# Shaping a minibinder against a DUF4258 protein

The binder covers a largely hydrophobic surface on a bacterial DUF4258 domain-containing protein, where the end of a helix, several strands and a proline-containing loop meet beside an acidic edge. It is a 73-residue minibinder that lays its third helix across this surface, while its second helix reaches the loop. Every structure and binding outcome here comes from prediction, and none from measurement.

Target sequence: MIQKSIEQYEVVESIMSGEIIEEYPQDKYSPSCLIYGKTRAGRELHVQVSLPPKVVVITTYPPNPDEWIDGRIRRPK

Starting binder: PLLSEREAERMREEAFREAERQMDAASSYDEKARIKKRFMARVREIAREAGLGKKFVRKGYLALVRQALRASQ

Co-folded model of the target and the binder:
């Protein structure tokens, strides 16, 4: 099995074309939000970024369809 | 209802451009952080005056995220 890594340009493309779908104001490290976006190649990504004053990418991953509808709506458990 | 949605969108865009100019002139991380916080407070004020909700405010956050990304390139 080959695990497809996520390149920096893919994260940039997703942020530039995407939208914020959740906020986490109670994140234990810093407040953050979750961005849903697509790369130019059509790859769907979630990008978690911290919010001002510091803006950093915390994590990124392709959304799990078992947990998300269309990558945007969190499924109930 | 003091503002239409189109007017609110223009005001958010103008506020963002002003915040960008201020951040470009700022010399410290703390000064940039204060500018970002003031910008978000302004966006929330505009949203309130236009009767707009969190989707409108999120676009202000996204503008700041995108600005930070461009500044790192």

Each variant makes one mutation in the incumbent, the best binder so far, and is compared with it.

## Helix 3 and its neighbor, helix 2

What happens with R66E, on the binder's third helix? The variant ranks lower. The arginine hydrogen-bonds to the backbone of target I15, M16 and G18 and rests against M16, whereas glutamate keeps only the packing. Binder K36 also loses its hydrogen bond to the backbone of target P53. The end of a helix typically exposes carbonyl oxygens, which probably suit a positive hydrogen-bond donor better than an acid.

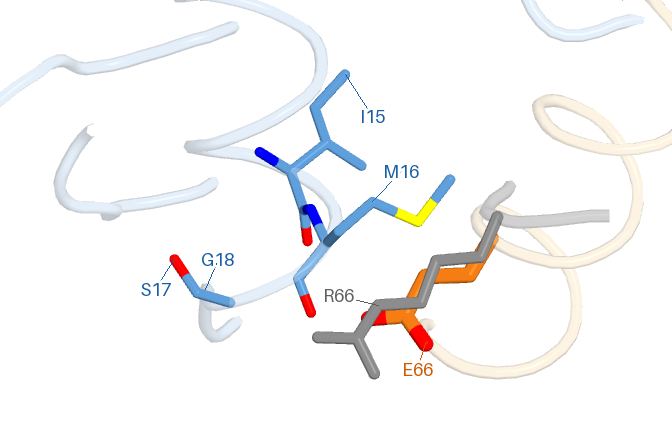
R66E, with the old side chain in gray, the new one in orange, and target I15, M16, S17 and G18 in blue. Only one of the repeated predictions is pictured each time, with dashes for its possible hydrogen bonds; the text follows the consensus of the predictions, so the two can differ.

Does A41S, on helix 2, make a difference? It ranks about the same, and the starting design stays. Neither alanine nor the slightly more polar serine keeps up any contact with the target.

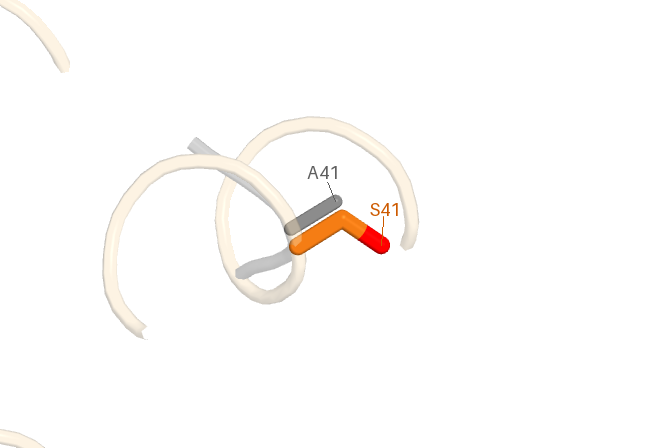
A41S, with no target residue near enough to draw.

How does R58M fare, earlier along helix 3? It is predicted to bind worse. The arginine lies against target I20 and E23 and forms a salt bridge with E23. Methionine touches the same residues but has no charge to pair with the glutamate. Binder K36 shifts its packing from target P52 to P53, binder K37 also reaches P53, and binder K54 meets target E23, apparently without making up the loss.

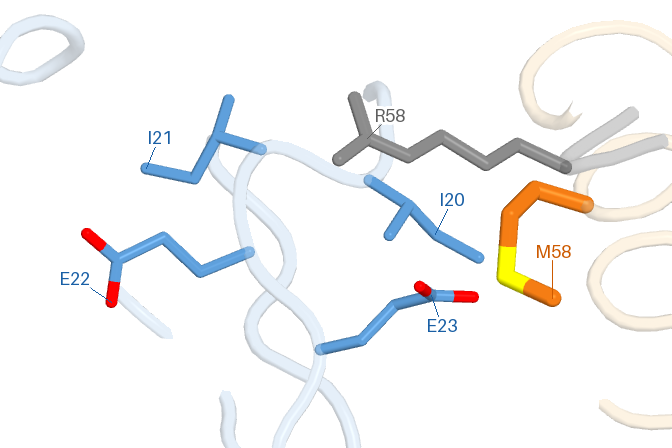
R58M beside target I20, I21, E22 and E23.

What does an aromatic ring do in R66F? The calculation strongly disfavors it. The binder cannot be placed reliably, so there are no new contacts to examine. Phenylalanine's side chain cannot donate arginine's hydrogen bonds to the target backbone, which may be part of the cost.

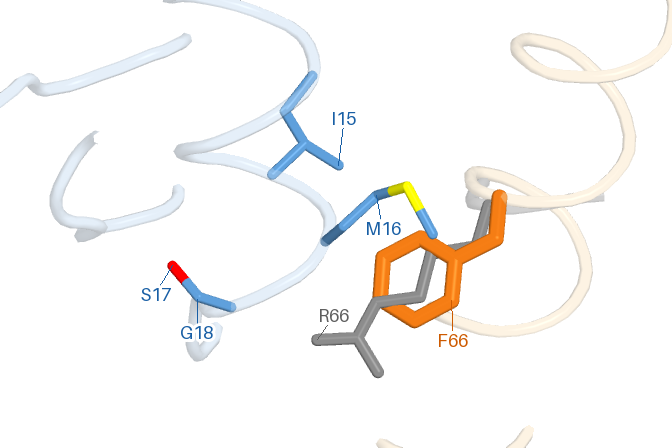
R66F beside target I15, M16, S17 and G18.

Where does the branched side chain of R58I leave the design? It comes out far behind in the prediction, with no dependable model of the complex. Isoleucine cannot form the salt bridge to target E23, though that alone does not explain why it fares worse than methionine.

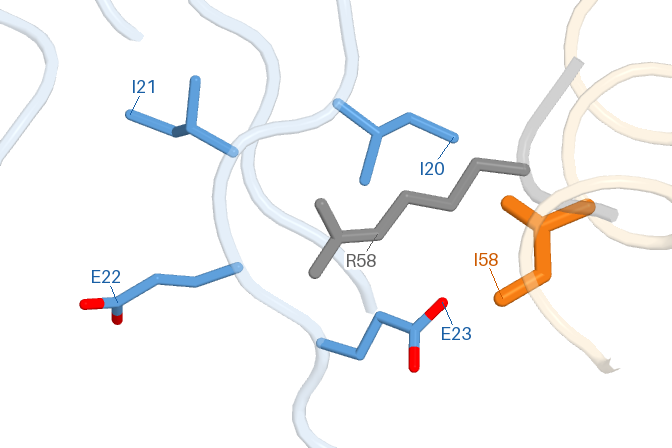
R58I with the target strand from I20 to E23.

And R58L, which branches one carbon farther out? This variant ranks lower than the incumbent. Leucine preserves the packing against target I20 and E23 but gives up the salt bridge, the likely common cost at this position. Binder K36 also loses its contacts with target P52 and P53, while binder K37 and Y61 pick up target P53 and S50, respectively.

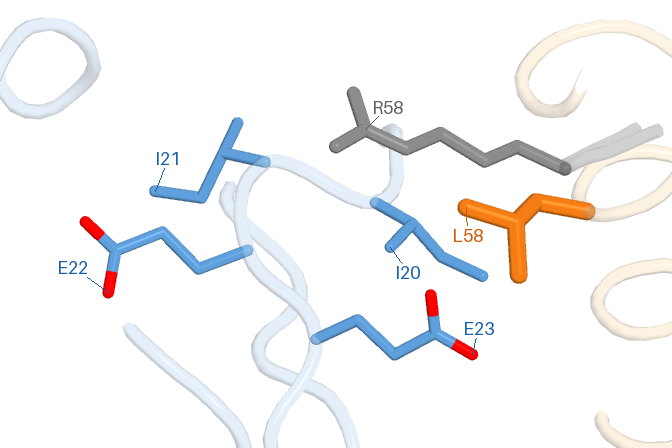
R58L beside target I20, I21, E22 and E23.

What comes of the flexible, neutral side chain in R66M? Predicted binding is worse. Methionine still rests on target M16, but the backbone hydrogen bonds vanish, as does the one from binder K36 to target P53. Binder K32 and V65 gain packing on the target's proline loop. Since a neutral residue also falls behind, negative charge is unlikely to be the whole explanation for R66E.

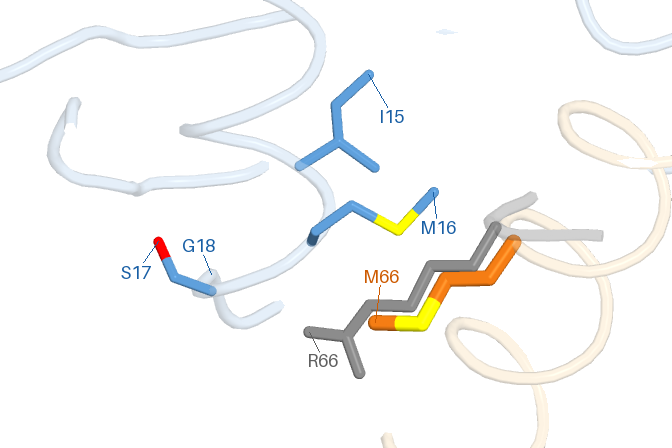
R66M with target residues I15 through G18.

## The hydrophobic face and its borders

How does the calculation treat L62F, in the middle of helix 3? It is strongly disfavored. The leucine sits against target I20, and with phenylalanine no trustworthy bound arrangement emerges. The ring may be too large or rigid for this space, but there are no contacts to confirm it.

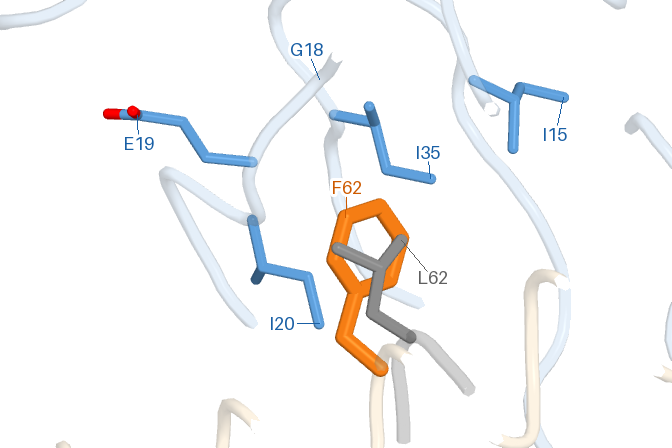
L62F among target I15, G18, E19, I20 and I35.

Does shape matter in L69I, near the end of helix 3? The variant ranks higher and becomes the incumbent. Leucine touches target I15 and M16, and isoleucine keeps both while also reaching V12, a turn earlier on the target helix. The two side chains are the same size, so the gain probably comes from a closer fit to this nonpolar ridge.

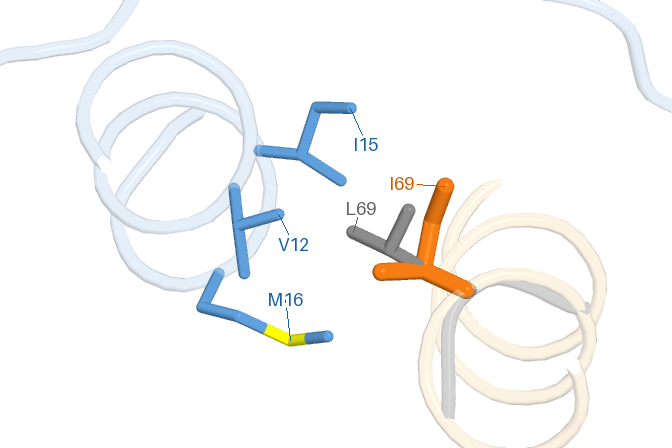
L69I against target V12, I15 and M16.

What does R58M do with I69 now in the binder? It comes out behind in the prediction. Methionine again retains the packing on target I20 and E23 without the salt bridge. No other contacts change this time, which strengthens the inference that the charge pair matters.

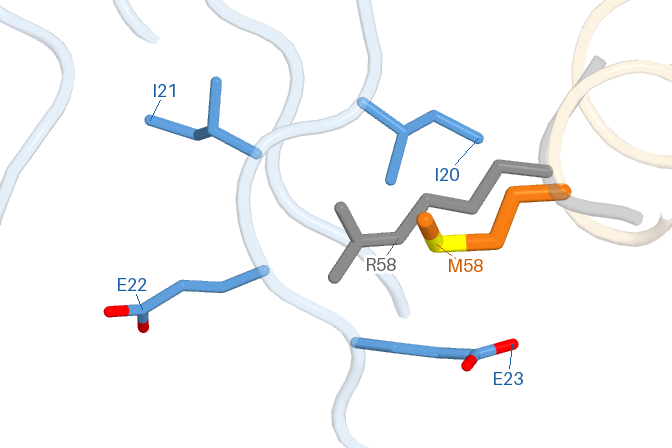
R58M near target I20, I21, E22 and E23.

What follows when L62D puts an acid on helix 3? The variant is predicted to bind far worse, and its position on the target is uncertain. Replacing the leucine next to target I20 would put a short, charged group in nonpolar surroundings, where shedding water is costly. Together with L62F, this suggests that both shape and hydrophobicity count here.

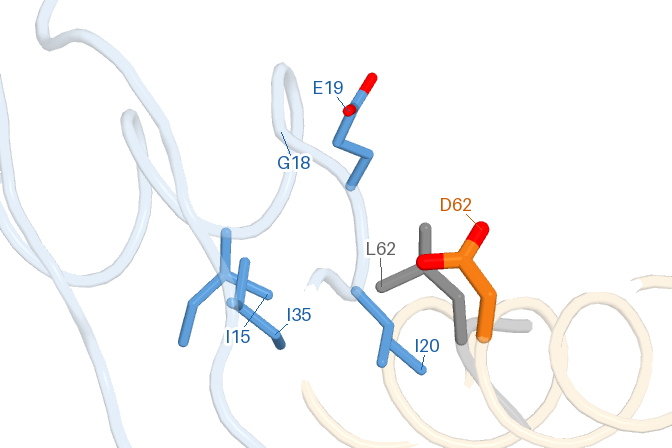
L62D among target I15, G18, E19, I20 and I35.

How does an acid fare on helix 2, in Y29D? It comes out about level and is not carried forward. In the incumbent, the tyrosine only grazes target P53 and K54, so there is probably little to lose. Aspartate makes no lasting contact, while binder R58 gains one with target I21.

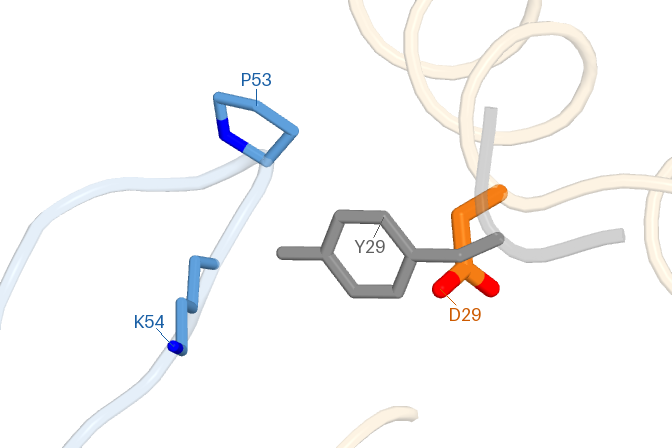
Y29D near target P53 and K54.

What about R66W, whose ring carries a hydrogen-bond donor? It ranks lower. Tryptophan lies against target I15 and M16 and hydrogen-bonds to the I15 backbone, but arginine's bonds to M16 and G18 are gone. Binder V65 gains target P52, while binder Y61 loses it, binder I69 loses target V12, and binder K36 loses its bond to target P53. The rigid ring seems only a partial substitute for arginine's spread of donors.

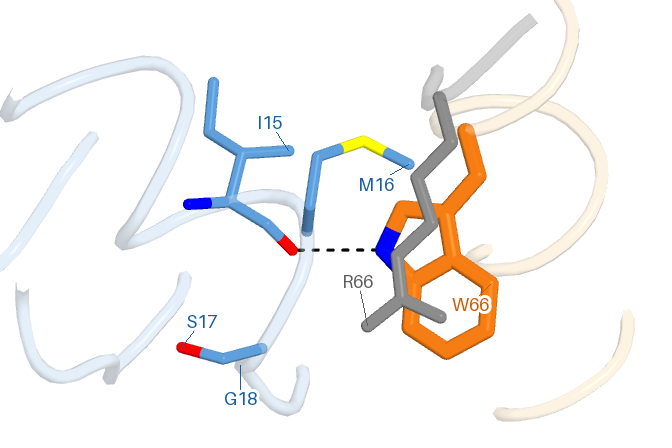
R66W beside target I15, M16, S17 and G18.

## Between the target's helix, strands and proline loop

What does one extra carbon do in V65I, on helix 3? The variant comes out far ahead in the prediction and becomes the incumbent, with L69I retained. Valine contacts target V49 and V55, and isoleucine extends that reach to I35 and P52. Binder K37 also meets target P53. The longer side chain likely fills hydrophobic space that valine leaves open, while keeping the same branching near the backbone.

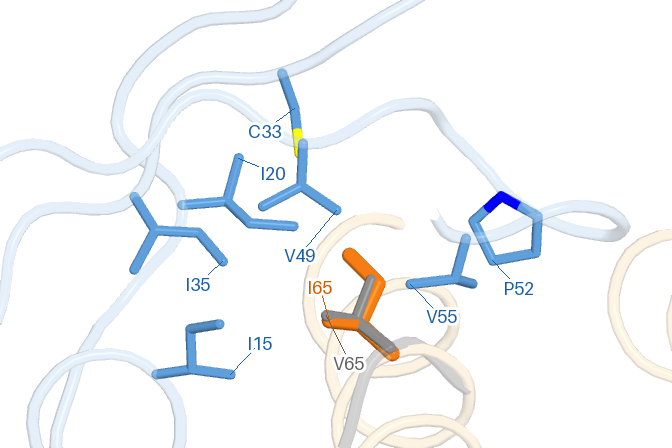
V65I among target residues including I35, V49, P52 and V55.

Does A41S register in this new setting? The ranking is essentially unchanged, so alanine stays. As before, neither residue engages the target steadily from this spot on helix 2.

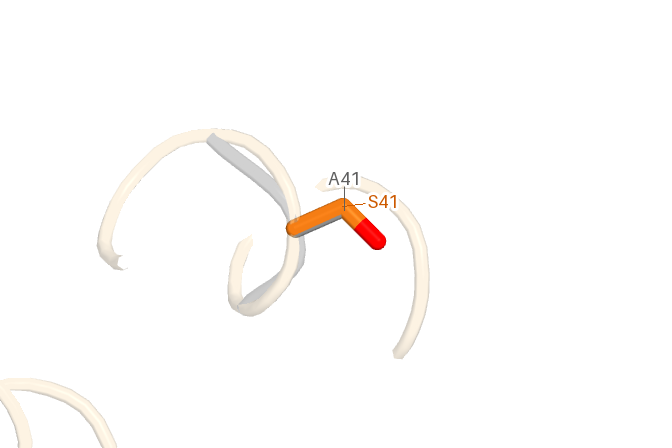
A41S, with no target residue within drawing distance.

How does R66Y, with its hydroxyl-tipped ring, compare? It ranks far lower. Tyrosine touches target M16 but makes none of arginine's backbone hydrogen bonds. Binder I69 also loses target V12 and M16, suggesting that the ring disturbs neighboring packing. At target P53, binder Y29 and K32 come into contact as binder K37 drops away.

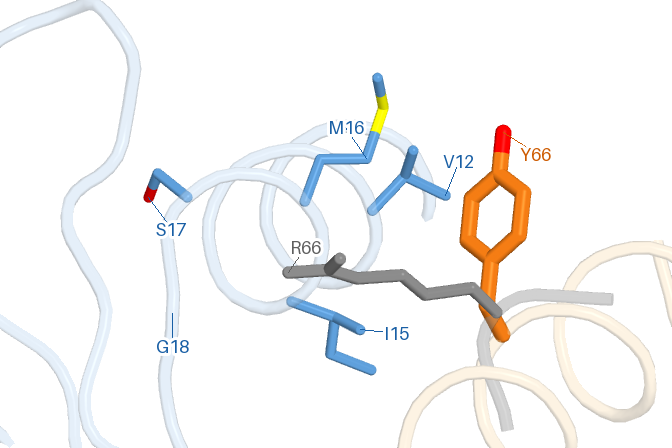
R66Y beside target V12, I15, M16, S17 and G18.

What happens when Y61L trades a ring for an aliphatic side chain on helix 3? The calculation favors it, making it the incumbent. Tyrosine lies on target L51 and P52, whereas leucine keeps P52 and exchanges L51 for I20. On helix 2, binder Y29 and K32 gain target P53 and binder K37 loses it, while binder K36 gives up its packing and hydrogen bond there to rest on P52. Leucine may fit better by spanning the target's loop and strand, though these other shifts could contribute.

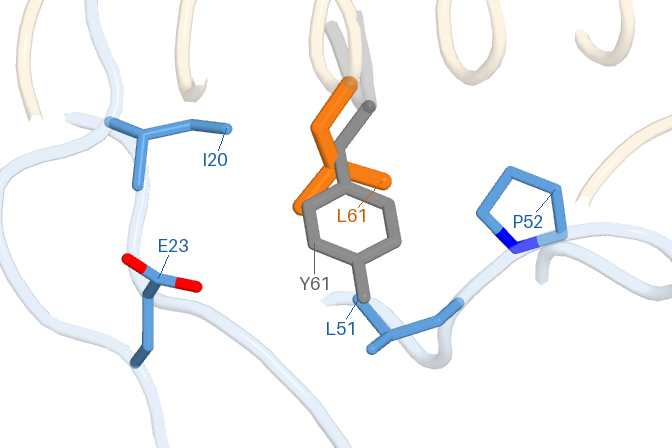
Y61L among target I20, E23, L51 and P52.

## The whole interface

The best design overall carries L69I, V65I and Y61L. It ranks far higher than the starting binder, and its interface is predicted with confidence.

Final binder: PLLSEREAERMREEAFREAERQMDAASSYDEKARIKKRFMARVREIAREAGLGKKFVRKGLLALIRQAIRASQ

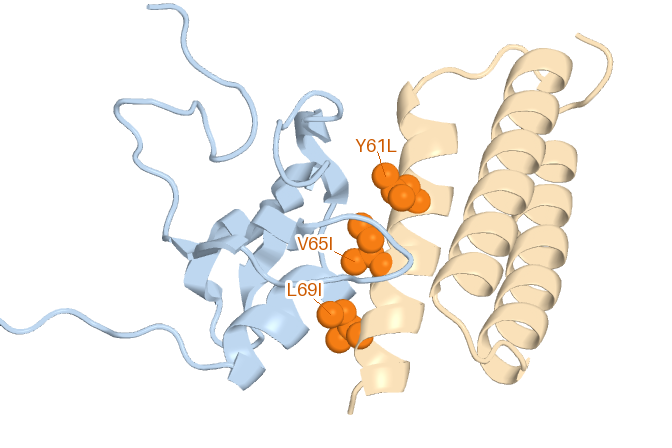
The final complex, with the target in pale blue, the binder in pale orange, and the side chains that differ from the start as orange spheres.

The predictions favor a closely fitted aliphatic face on binder helix 3. Leucine at 61 spans target I20 and P52, and leucine at 62 meets target I20 and I35. Isoleucine at 65 sits on target V49, P52 and V55, and isoleucine at 69 covers target V12, I15, M16 and V55. Hydrophobicity alone appears insufficient, since phenylalanine at 62 is strongly disfavored, just as aspartate is.

Beside that face, the predictions favor two binder arginines: R58 to pair with target E23, and R66 to donate hydrogen bonds to the backbone where the target helix ends. Every replacement tried ranks lower, which argues against nonpolar side chains at 58 and against acidic, nonpolar or aromatic ones at 66. Helix 2 covers the target's proline loop through more changeable contacts, and the calculation is indifferent to the mutations tried there, Y29D and A41S.